Client: What chemical problem does this site on bacterial thymidylate synthase pose for a nanobody?

Consultant: It combines an exposed strand edge, whose backbone can accept and donate hydrogen bonds, with hydrophobic side chains from strands and helices, bordered by charges of both signs. A binder has to cover the greasy surface while accommodating the polar groups around it. All structures and binding outcomes here are predictions from modeled complexes, not measurements.

Client: The target sequence is: MRATADPQVMIRNVGQESVILDLKTERYLGLNEVGTRMWTAIVGAPSIQSAYDALVAEYEVDPKRLREDMEDLLRRLVEERLIALDPVSERVGNQSA

The starting nanobody, our first template, is: QVQLQESGGGLVQPGGSLRLSCAASGLTSSIFAMGWFRQAPGKEREFVAMILWRTGITDYADSVKGRFTISRDNGKNTVYLQMDSLKPEDTAVYYCAANDSPWTYIGGEDNFDSWGQGTQVTVSS

Predicted complex (target, then binder):
Amino acid sequence: MRATADPQVMIRNVGQESVILDLKTERYLGLNEVGTRMWTAIVGAPSIQSAYDALVAEYEVDPKRLREDMEDLLRRLVEERLIALDPVSERVGNQSA
Amino acid sequence: QVQLQESGGGLVQPGGSLRLSCAASGLTSSIFAMGWFRQAPGKEREFVAMILWRTGITDYADSVKGRFTISRDNGKNTVYLQMDSLKPEDTAVYYCAANDSPWTYIGGEDNFDSWGQGTQVTVSS
Repeated sequence: MRATADPQVMIRNVGQESVILDLKTERYLGLNEVGTRMWTAIVGAPSIQSAYDALVAEYEVDPKRLREDMEDLLRRLVEERLIALDPVSERVGNQSA
Repeated sequence: QVQLQESGGGLVQPGGSLRLSCAASGLTSSIFAMGWFRQAPGKEREFVAMILWRTGITDYADSVKGRFTISRDNGKNTVYLQMDSLKPEDTAVYYCAANDSPWTYIGGEDNFDSWGQGTQVTVSS
């Protein structure tokens, strides 16, 4: 699965946190420091699994808790139509070497 | 769990002022946002003000802009609502709320996870 940010969503950093503006609804969404890193990993990685792997390598926290928090944020972003999930970019072995 | 306790409500004349306080306790280290809502008799609960804990970004309902000020005390896990130029239509039970999720809607309803018991504010001549 790969996540793509809605093209009508704008993000701006405020220190280590961020604010997302959804131009479709004119609503603002705040992300704390952890939420900002999760957003960046989710929309920037080739897959949700690789986003998770990057976050686990970066943070010294319980990987299970990190996964649960990331999945909760991801679910919310999909529900609010700020991102879309797409079953693409998954490649078997030969292209990752 | 986060527990919230409001205080500072009371009876005040139109044009008067009150300051509400809300102290957070329990698992407070993950609090991202705190805010105030109010509910008048026979009406639905409505948003009043919110503040993002780390950045201090605030938002207000249009009906209170310029009269109410939300603030926080970083060391006490406490938010305040300074209410000036009070009007009879400000009469309501005021609820403190907190969000300990990695995200929150700013100015949004219904994205707060913890709620206080409420404090009565009555504005009457």

Consultant: Numbering is sequential along each chain, with no antibody scheme, and edits always refer to the binder. Its CDR3 pairs with the strand edge, backbone to backbone: P102, T104 and I106 bond to target N32, G30 and Y28, respectively. Between them, W103 and Y105 reach toward a target helix. F32 in CDR1 and T55 and I57 in CDR2 flank this loop.

Client: The first step is F32L/R54G/G108A. F32 packs on target G30, L31 and N32, R54 grazes target E17, and G108 has no steady contact. Verdict?

Consultant: Strongly detrimental, in the prediction. No reliable pose emerges, so there are no new contacts to read. Leucine may cover the strand less well than a flat ring, but any of the edits could be responsible.

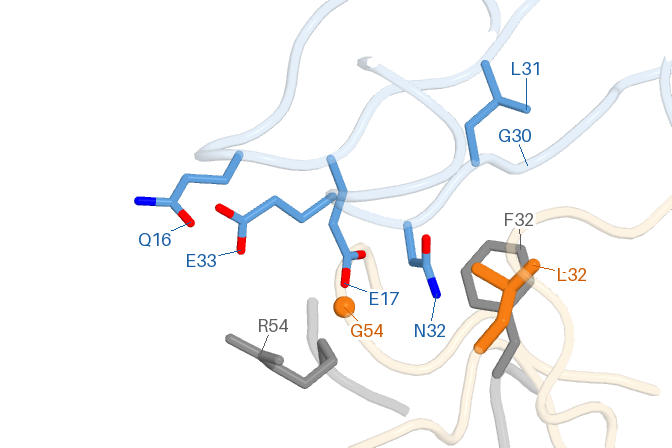
F32L and R54G near target E17, G30, L31 and N32, with old side chains gray, new ones orange and target residues blue. Here and below, any dashes link polar atoms that lie close in one sampled model; the description keeps to bonds found in a majority of the models.

Client: P102R/I106T changes the backbone partners of target N32 and Y28; I106 also packs on target V19, Y28 and G30. True or false: this variant binds less tightly than the template.

Consultant: True, far less tightly by prediction, with no dependable placement. Threonine offers less hydrophobic surface, and arginine adds bulk and charge, either of which might unsettle the pairing.

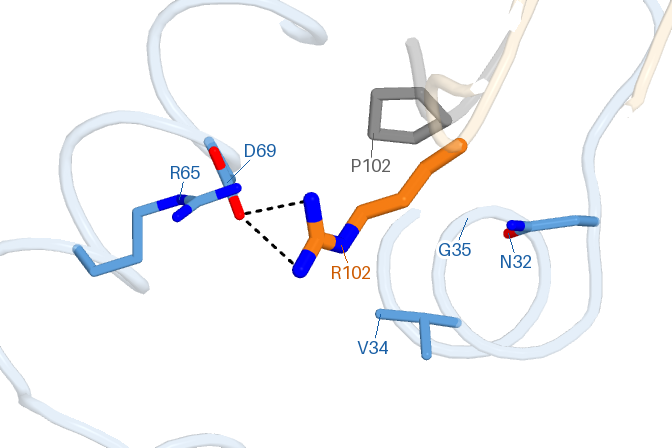
P102R near target N32, V34 and D69.

Client: In T55H/T104H/G108Y, T55 packs on target V14 and E17, T104 pairs with target G30, and G108 is free. Does binding get worse or better?

Consultant: Much worse, most likely. The model cannot place the binder confidently. Each edit puts a ring where a small residue sat, so crowding is plausible.

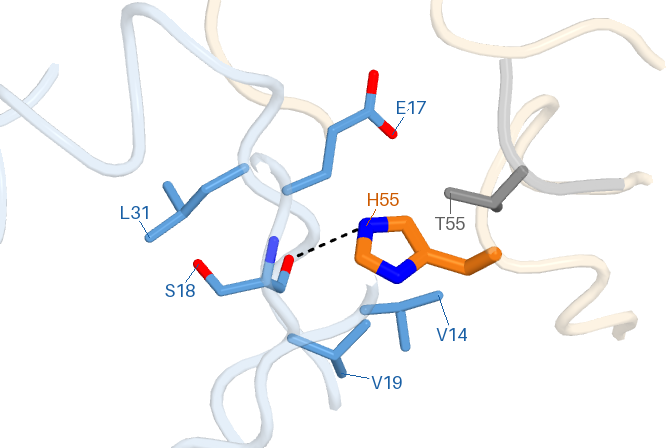
T55H near target V14, E17 and V19.

Client: With I57Q/S101Y, I57 rests on target V14, while S101 brushes target N32 and D72. Does this variant bind more tightly?

Consultant: No; predicted binding is far weaker, and the pose is uncertain. Glutamine makes a hydrophobic contact polar, and tyrosine may be too large just ahead of the paired segment.

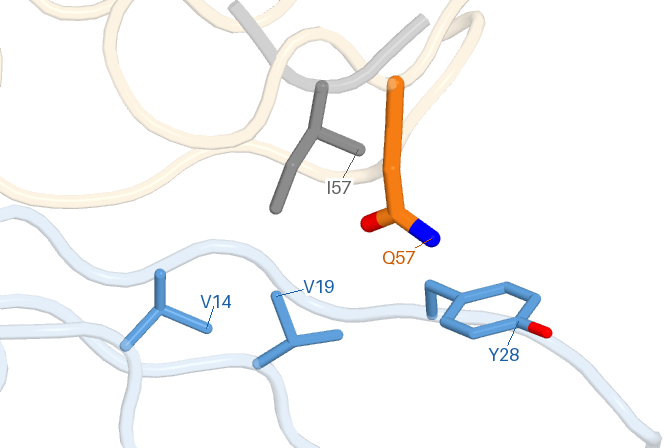
I57Q near target V14, V19 and Y28.

Client: F32G/I57V/S101V alters the ring over target G30 to N32, the contact with target V14, and the serine beside target N32. Verdict?

Consultant: Predicted to be highly detrimental, without a settled pose. Glycine removes the ring entirely and valine shortens the reach of binder 57, so lost packing may contribute.

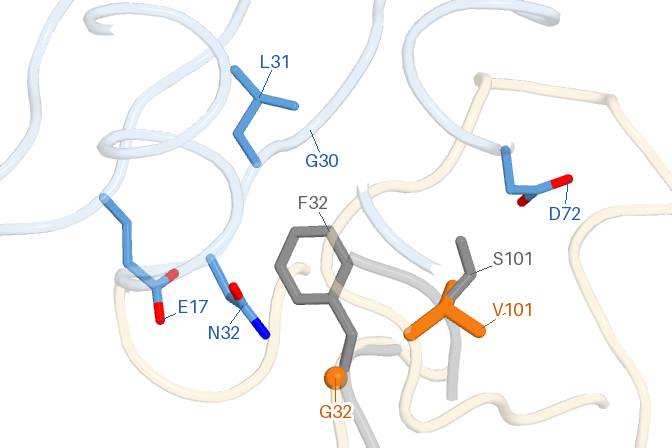
F32G and S101V near target G30, L31, N32 and D72.

Client: F32D/T104S/I106V changes that ring again, plus the partners of target G30 and Y28. True or false: it binds less tightly.

Consultant: True; the computed loss is large, and no trustworthy complex forms. The CDR3 edits are conservative, though both trim side chains. Aspartate would be costly to bury against the strand, but its share is unknown.

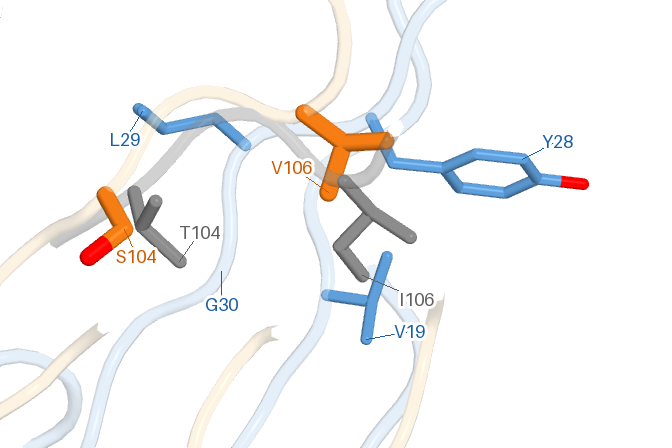
I106V and T104S near target V19, Y28, L29 and G30.

Client: F32G/S101I/T104G replaces residues lying along target G30 to N32. Worse or better?

Consultant: Far worse, the model suggests, with no clear binding position. Glycine can still make backbone hydrogen bonds, but it lacks threonine's preference for an extended strand, so the loop may loosen.

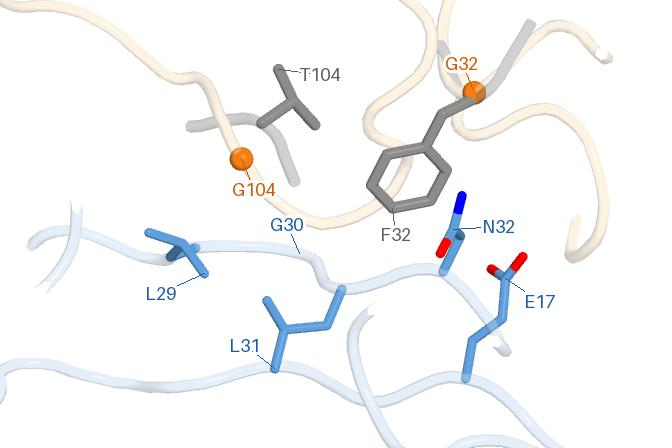
F32G and T104G, laid onto the template's pose, near target L29, G30, L31 and N32.

Client: F32V/S101W/T104R edits the same positions along that stretch. Does it bind more tightly?

Consultant: No, it is expected to bind far more weakly, and its placement is unresolved. Tryptophan and arginine may overfill the space by the strand while valine underfills the ring's place.

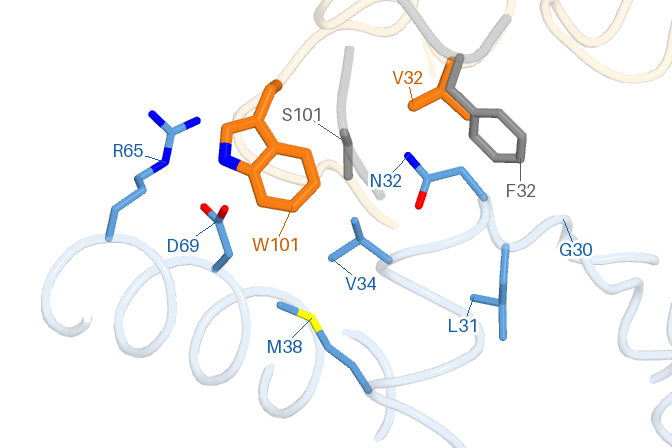
F32V and S101W, laid onto the template's pose, near target L31, N32, V34 and D69.

Client: Next is S101G/Y105F. S101 only skims target N32 and D72; Y105 packs on target R27, L29 and E80 and hydrogen-bonds to E80. Verdict?

Consultant: Beneficial, as predicted, so this becomes the template. G101 makes a backbone hydrogen bond to target N32. F105 gives up the bond to E80 but keeps the packing and adds target R76. Binder T55 and I57 lose their packing on target E17 and V14. Glycine may let the backbone approach more closely, and the ring appears to matter more than its hydroxyl, though the edits cannot be credited separately.

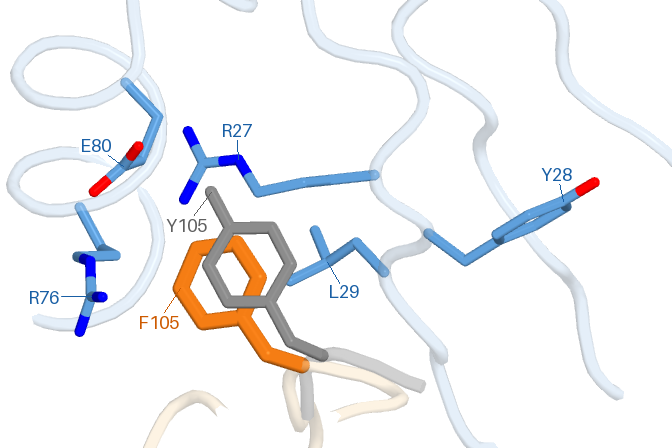
Y105F near target R27, L29, R76 and E80.

Client: Now R54Q/I106Q. In this template R54 packs on target E17, and I106 on target V19 and Y28 through G30. True or false: binding is less tight.

Consultant: True, predicted binding weakens. Q54 still touches E17. Q106 keeps the backbone pairing and adds hydrogen bonds with target R27 and Y28, but leaves V19, L29 and G30. Those bonds may not repay the lost hydrophobic cover, since polar groups already bond well with water. Removing a positive charge near E17 could also hurt.

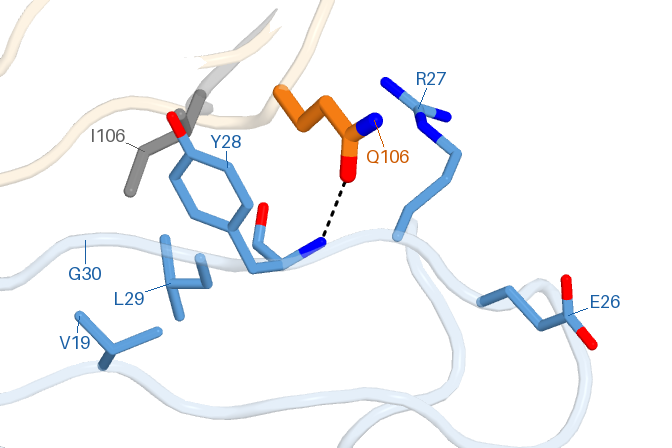
I106Q near target V19, R27, Y28 and L29.

Client: P102H/T104V/I106F changes the backbone partners of target N32, G30 and Y28 together. Worse or better?

Consultant: Better, most likely, and it is the new template. The backbone pairing survives. H102 adds hydrogen bonds to target N32 and D69 and packs on them and V34, while F106 packs on target Y28. Histidine plausibly reaches polar partners that proline cannot, and valine retains threonine's strand-friendly branching, but neither is tested alone.

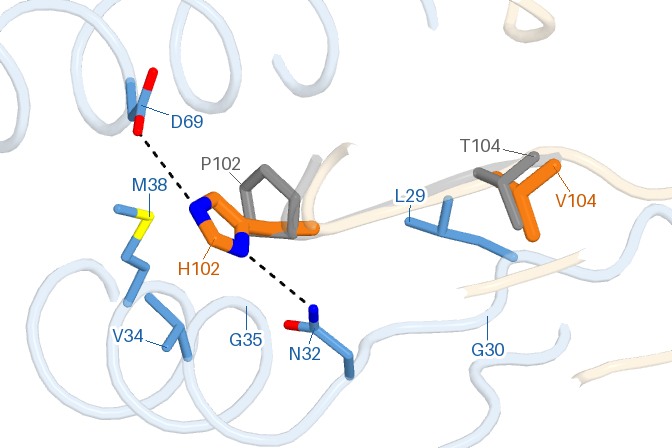
P102H and T104V near target G30, N32, V34 and D69.

Client: Consider F105I/F106E/N111D. F105 now lies on target L29, R76, E80 and L82, F106 lies on target Y28, and N111 grazes target R76. Does it bind more tightly?

Consultant: No; modeled binding is weaker. I105 loses L82, and E106 hydrogen-bonds with target R27 and Y28. D111 forms a salt bridge with R76, but binder D110 loses its own, so that is merely an exchange. Giving up both aromatic rings is the likelier cost.

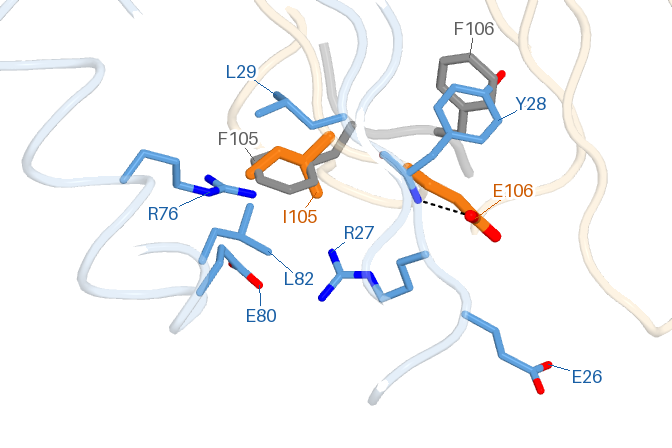
F105I and F106E near target R27, Y28, L29, R76 and L82.

Client: In H102N/V104M/F105N, H102 engages target N32, V34 and D69, V104 pairs with target G30, and F105 covers target L29 and the helix. Verdict?

Consultant: Severely detrimental, by prediction. N102 holds N32 and V34 but misses D69, and M104 keeps the pairing. N105 makes only glancing contacts, which suggests that a small amide leaves the hydrophobic patch uncovered.

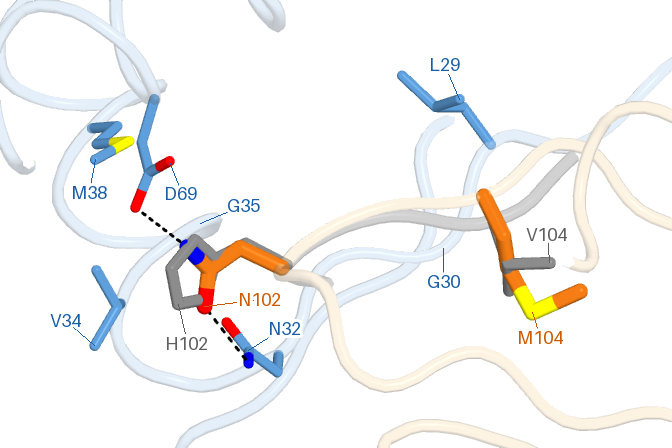
H102N and V104M near target G30, N32, V34 and D69.

Client: W103N/V104T/F105Y replaces the tryptophan on target L29, D72 and L73, and restores the starting residues at the G30 pairing and beside target E80. True or false: it binds less tightly.

Consultant: True, and by a wide predicted margin, with no credible pose. The starting design accommodates T104 and Y105, so suspicion falls on exchanging a large hydrophobic group for asparagine at binder 103.

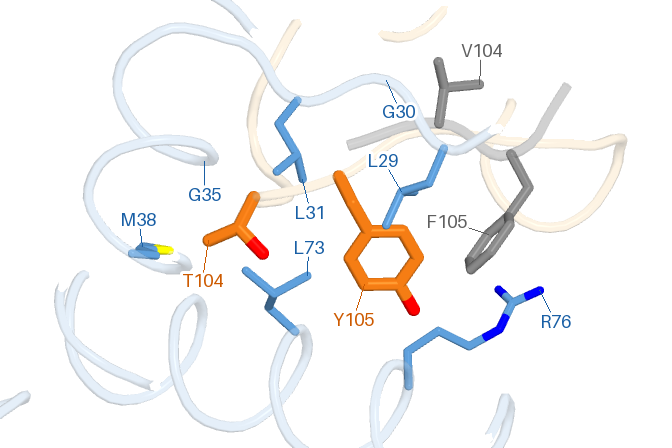
F105Y and V104T, laid onto the template's pose, near target L29, G30, L73 and R76.

Client: For I57Y/F105S/F106D, I57 lightly touches target V14 and V19, while the phenylalanines cover target L29 and Y28. Worse or better?

Consultant: Much worse, most likely. Y57 finds no steady contact, S105 hydrogen-bonds to target R76, and D106 forms a salt bridge with target R27 but loses the backbone-to-backbone bond with Y28. Again, polar contacts seem a poor substitute for the rings.

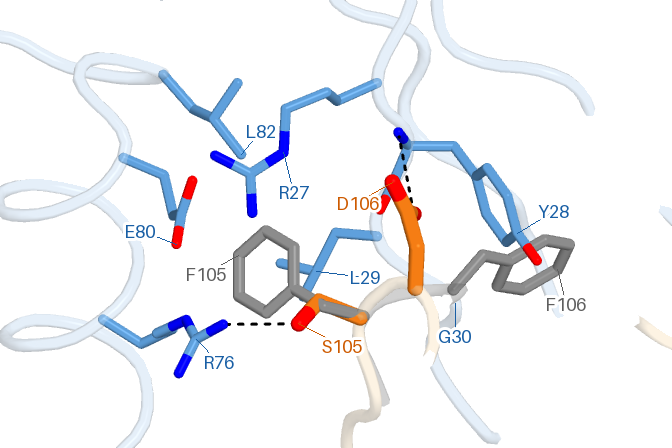
F105S and F106D near target R27, Y28, L29 and R76.

Client: F32Y/F106G/D110S changes the ring on target G30 to N32, the ring on target Y28, and a salt bridge to target R76. Does it bind more tightly?

Consultant: No, the prediction is weaker binding. Y32 keeps its packing, adds target E17, and hydrogen-bonds to the backbone of G30 and L31. But G106 retains only the backbone pairing, S110 loses R76, and binder H102 stops packing on target D69. Those losses may mask any benefit from tyrosine.

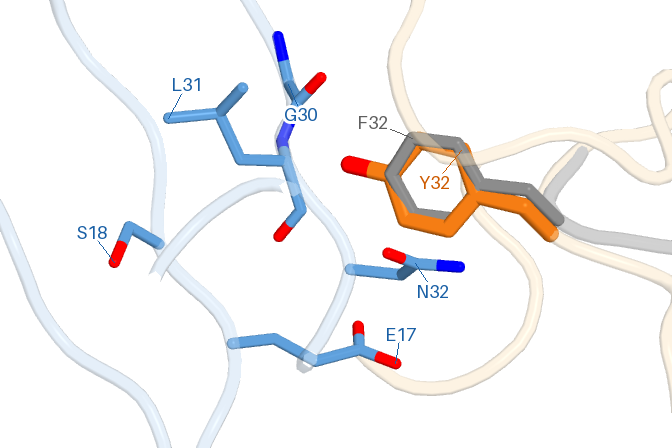
F32Y near target E17, G30, L31 and N32.

Client: Take F32N/H102P/W103Y. F32 covers target G30 to N32, H102 reaches target V34 and D69, and W103 sits on target L29, D72 and L73. Verdict?

Consultant: Detrimental, according to the model. The binder's new asparagine packs only on target N32, and proline keeps just the backbone bond. Y103 retains the packing, adds target R76 and hydrogen-bonds to D72, so the loss more plausibly comes from binder 32 and 102.

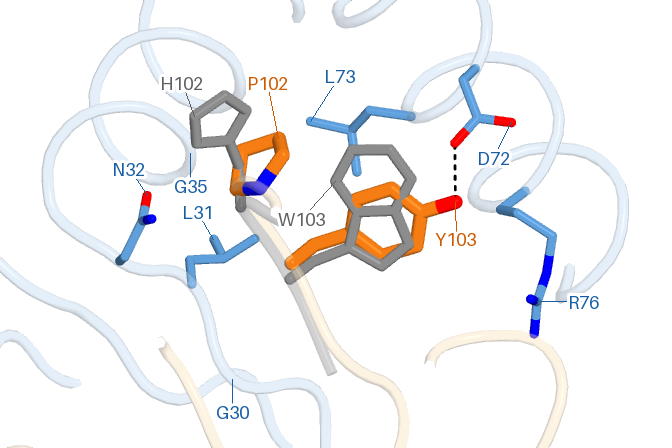
W103Y and H102P near target N32, D72, L73 and R76.

Client: In W103L/G108D/N111D, W103 packs on target L29, D72 and L73, G108 has no steady partner, and N111 just brushes target R76. True or false: it binds less tightly.

Consultant: False; it is predicted to bind more tightly, and the edits are kept. L103 packs on target L29, L31, L73, R76 and L77, perhaps fitting among the leucines better than a broad indole. D108 forms salt bridges with target R27 and R76. D111 pairs with R76 as binder D110 lets go, and binder F105 loses target L82. N111D also appears in a weaker variant, so it does not ensure a gain.

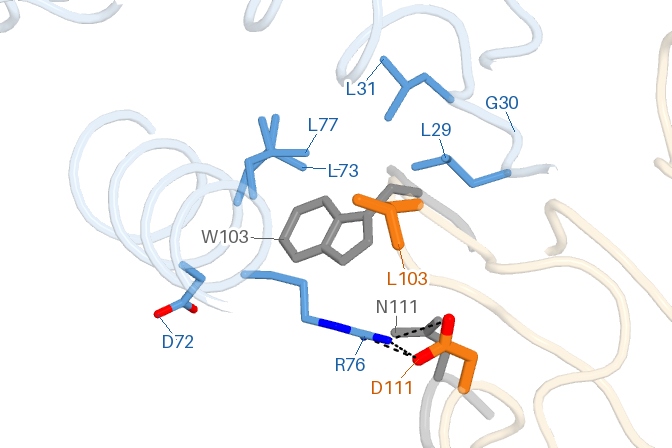
W103L and N111D near target L29, L31, L73, R76 and L77.

Client: Which design is best overall?

Consultant: That last one, carrying S101G/P102H/W103L/T104V/Y105F/I106F/G108D/N111D. Its modeled interface is confident, and its predicted binding is far better than at the start. Its sequence is: QVQLQESGGGLVQPGGSLRLSCAASGLTSSIFAMGWFRQAPGKEREFVAMILWRTGITDYADSVKGRFTISRDNGKNTVYLQMDSLKPEDTAVYYCAANDGHLVFFGDEDDFDSWGQGTQVTVSS

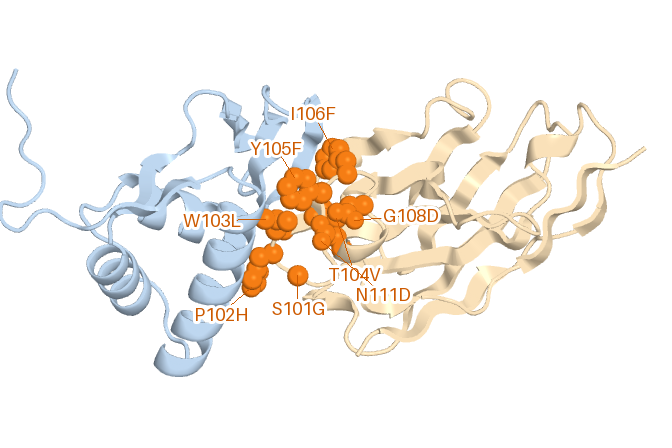
The final complex, with the target pale blue, the binder pale orange and changed side chains as orange spheres.

Client: So what does this target want from a binder?

Consultant: The predictions favor a CDR3 whose positions 102, 104 and 106 pair with the backbone of target N32, G30 and Y28. They favor glycine at binder 101, histidine at 102 to reach target D69, and a compact branched residue at 104. Hydrophobic side chains carry the core: leucine at 103 among the target's leucines, and phenylalanines at 105 and 106 over target L29 and Y28. The binder's F32 stays over the strand, with T55 and I57 by target V14. Acidic residues fit at the rim, where binder 108 and 111 meet the target's arginines.

The predictions argue against bulk at binder 101 or 104, removing the ring at 32, and small polar or charged replacements at 103, 105 or 106, even when they add hydrogen bonds. Since every step combines edits, these preferences remain inferences.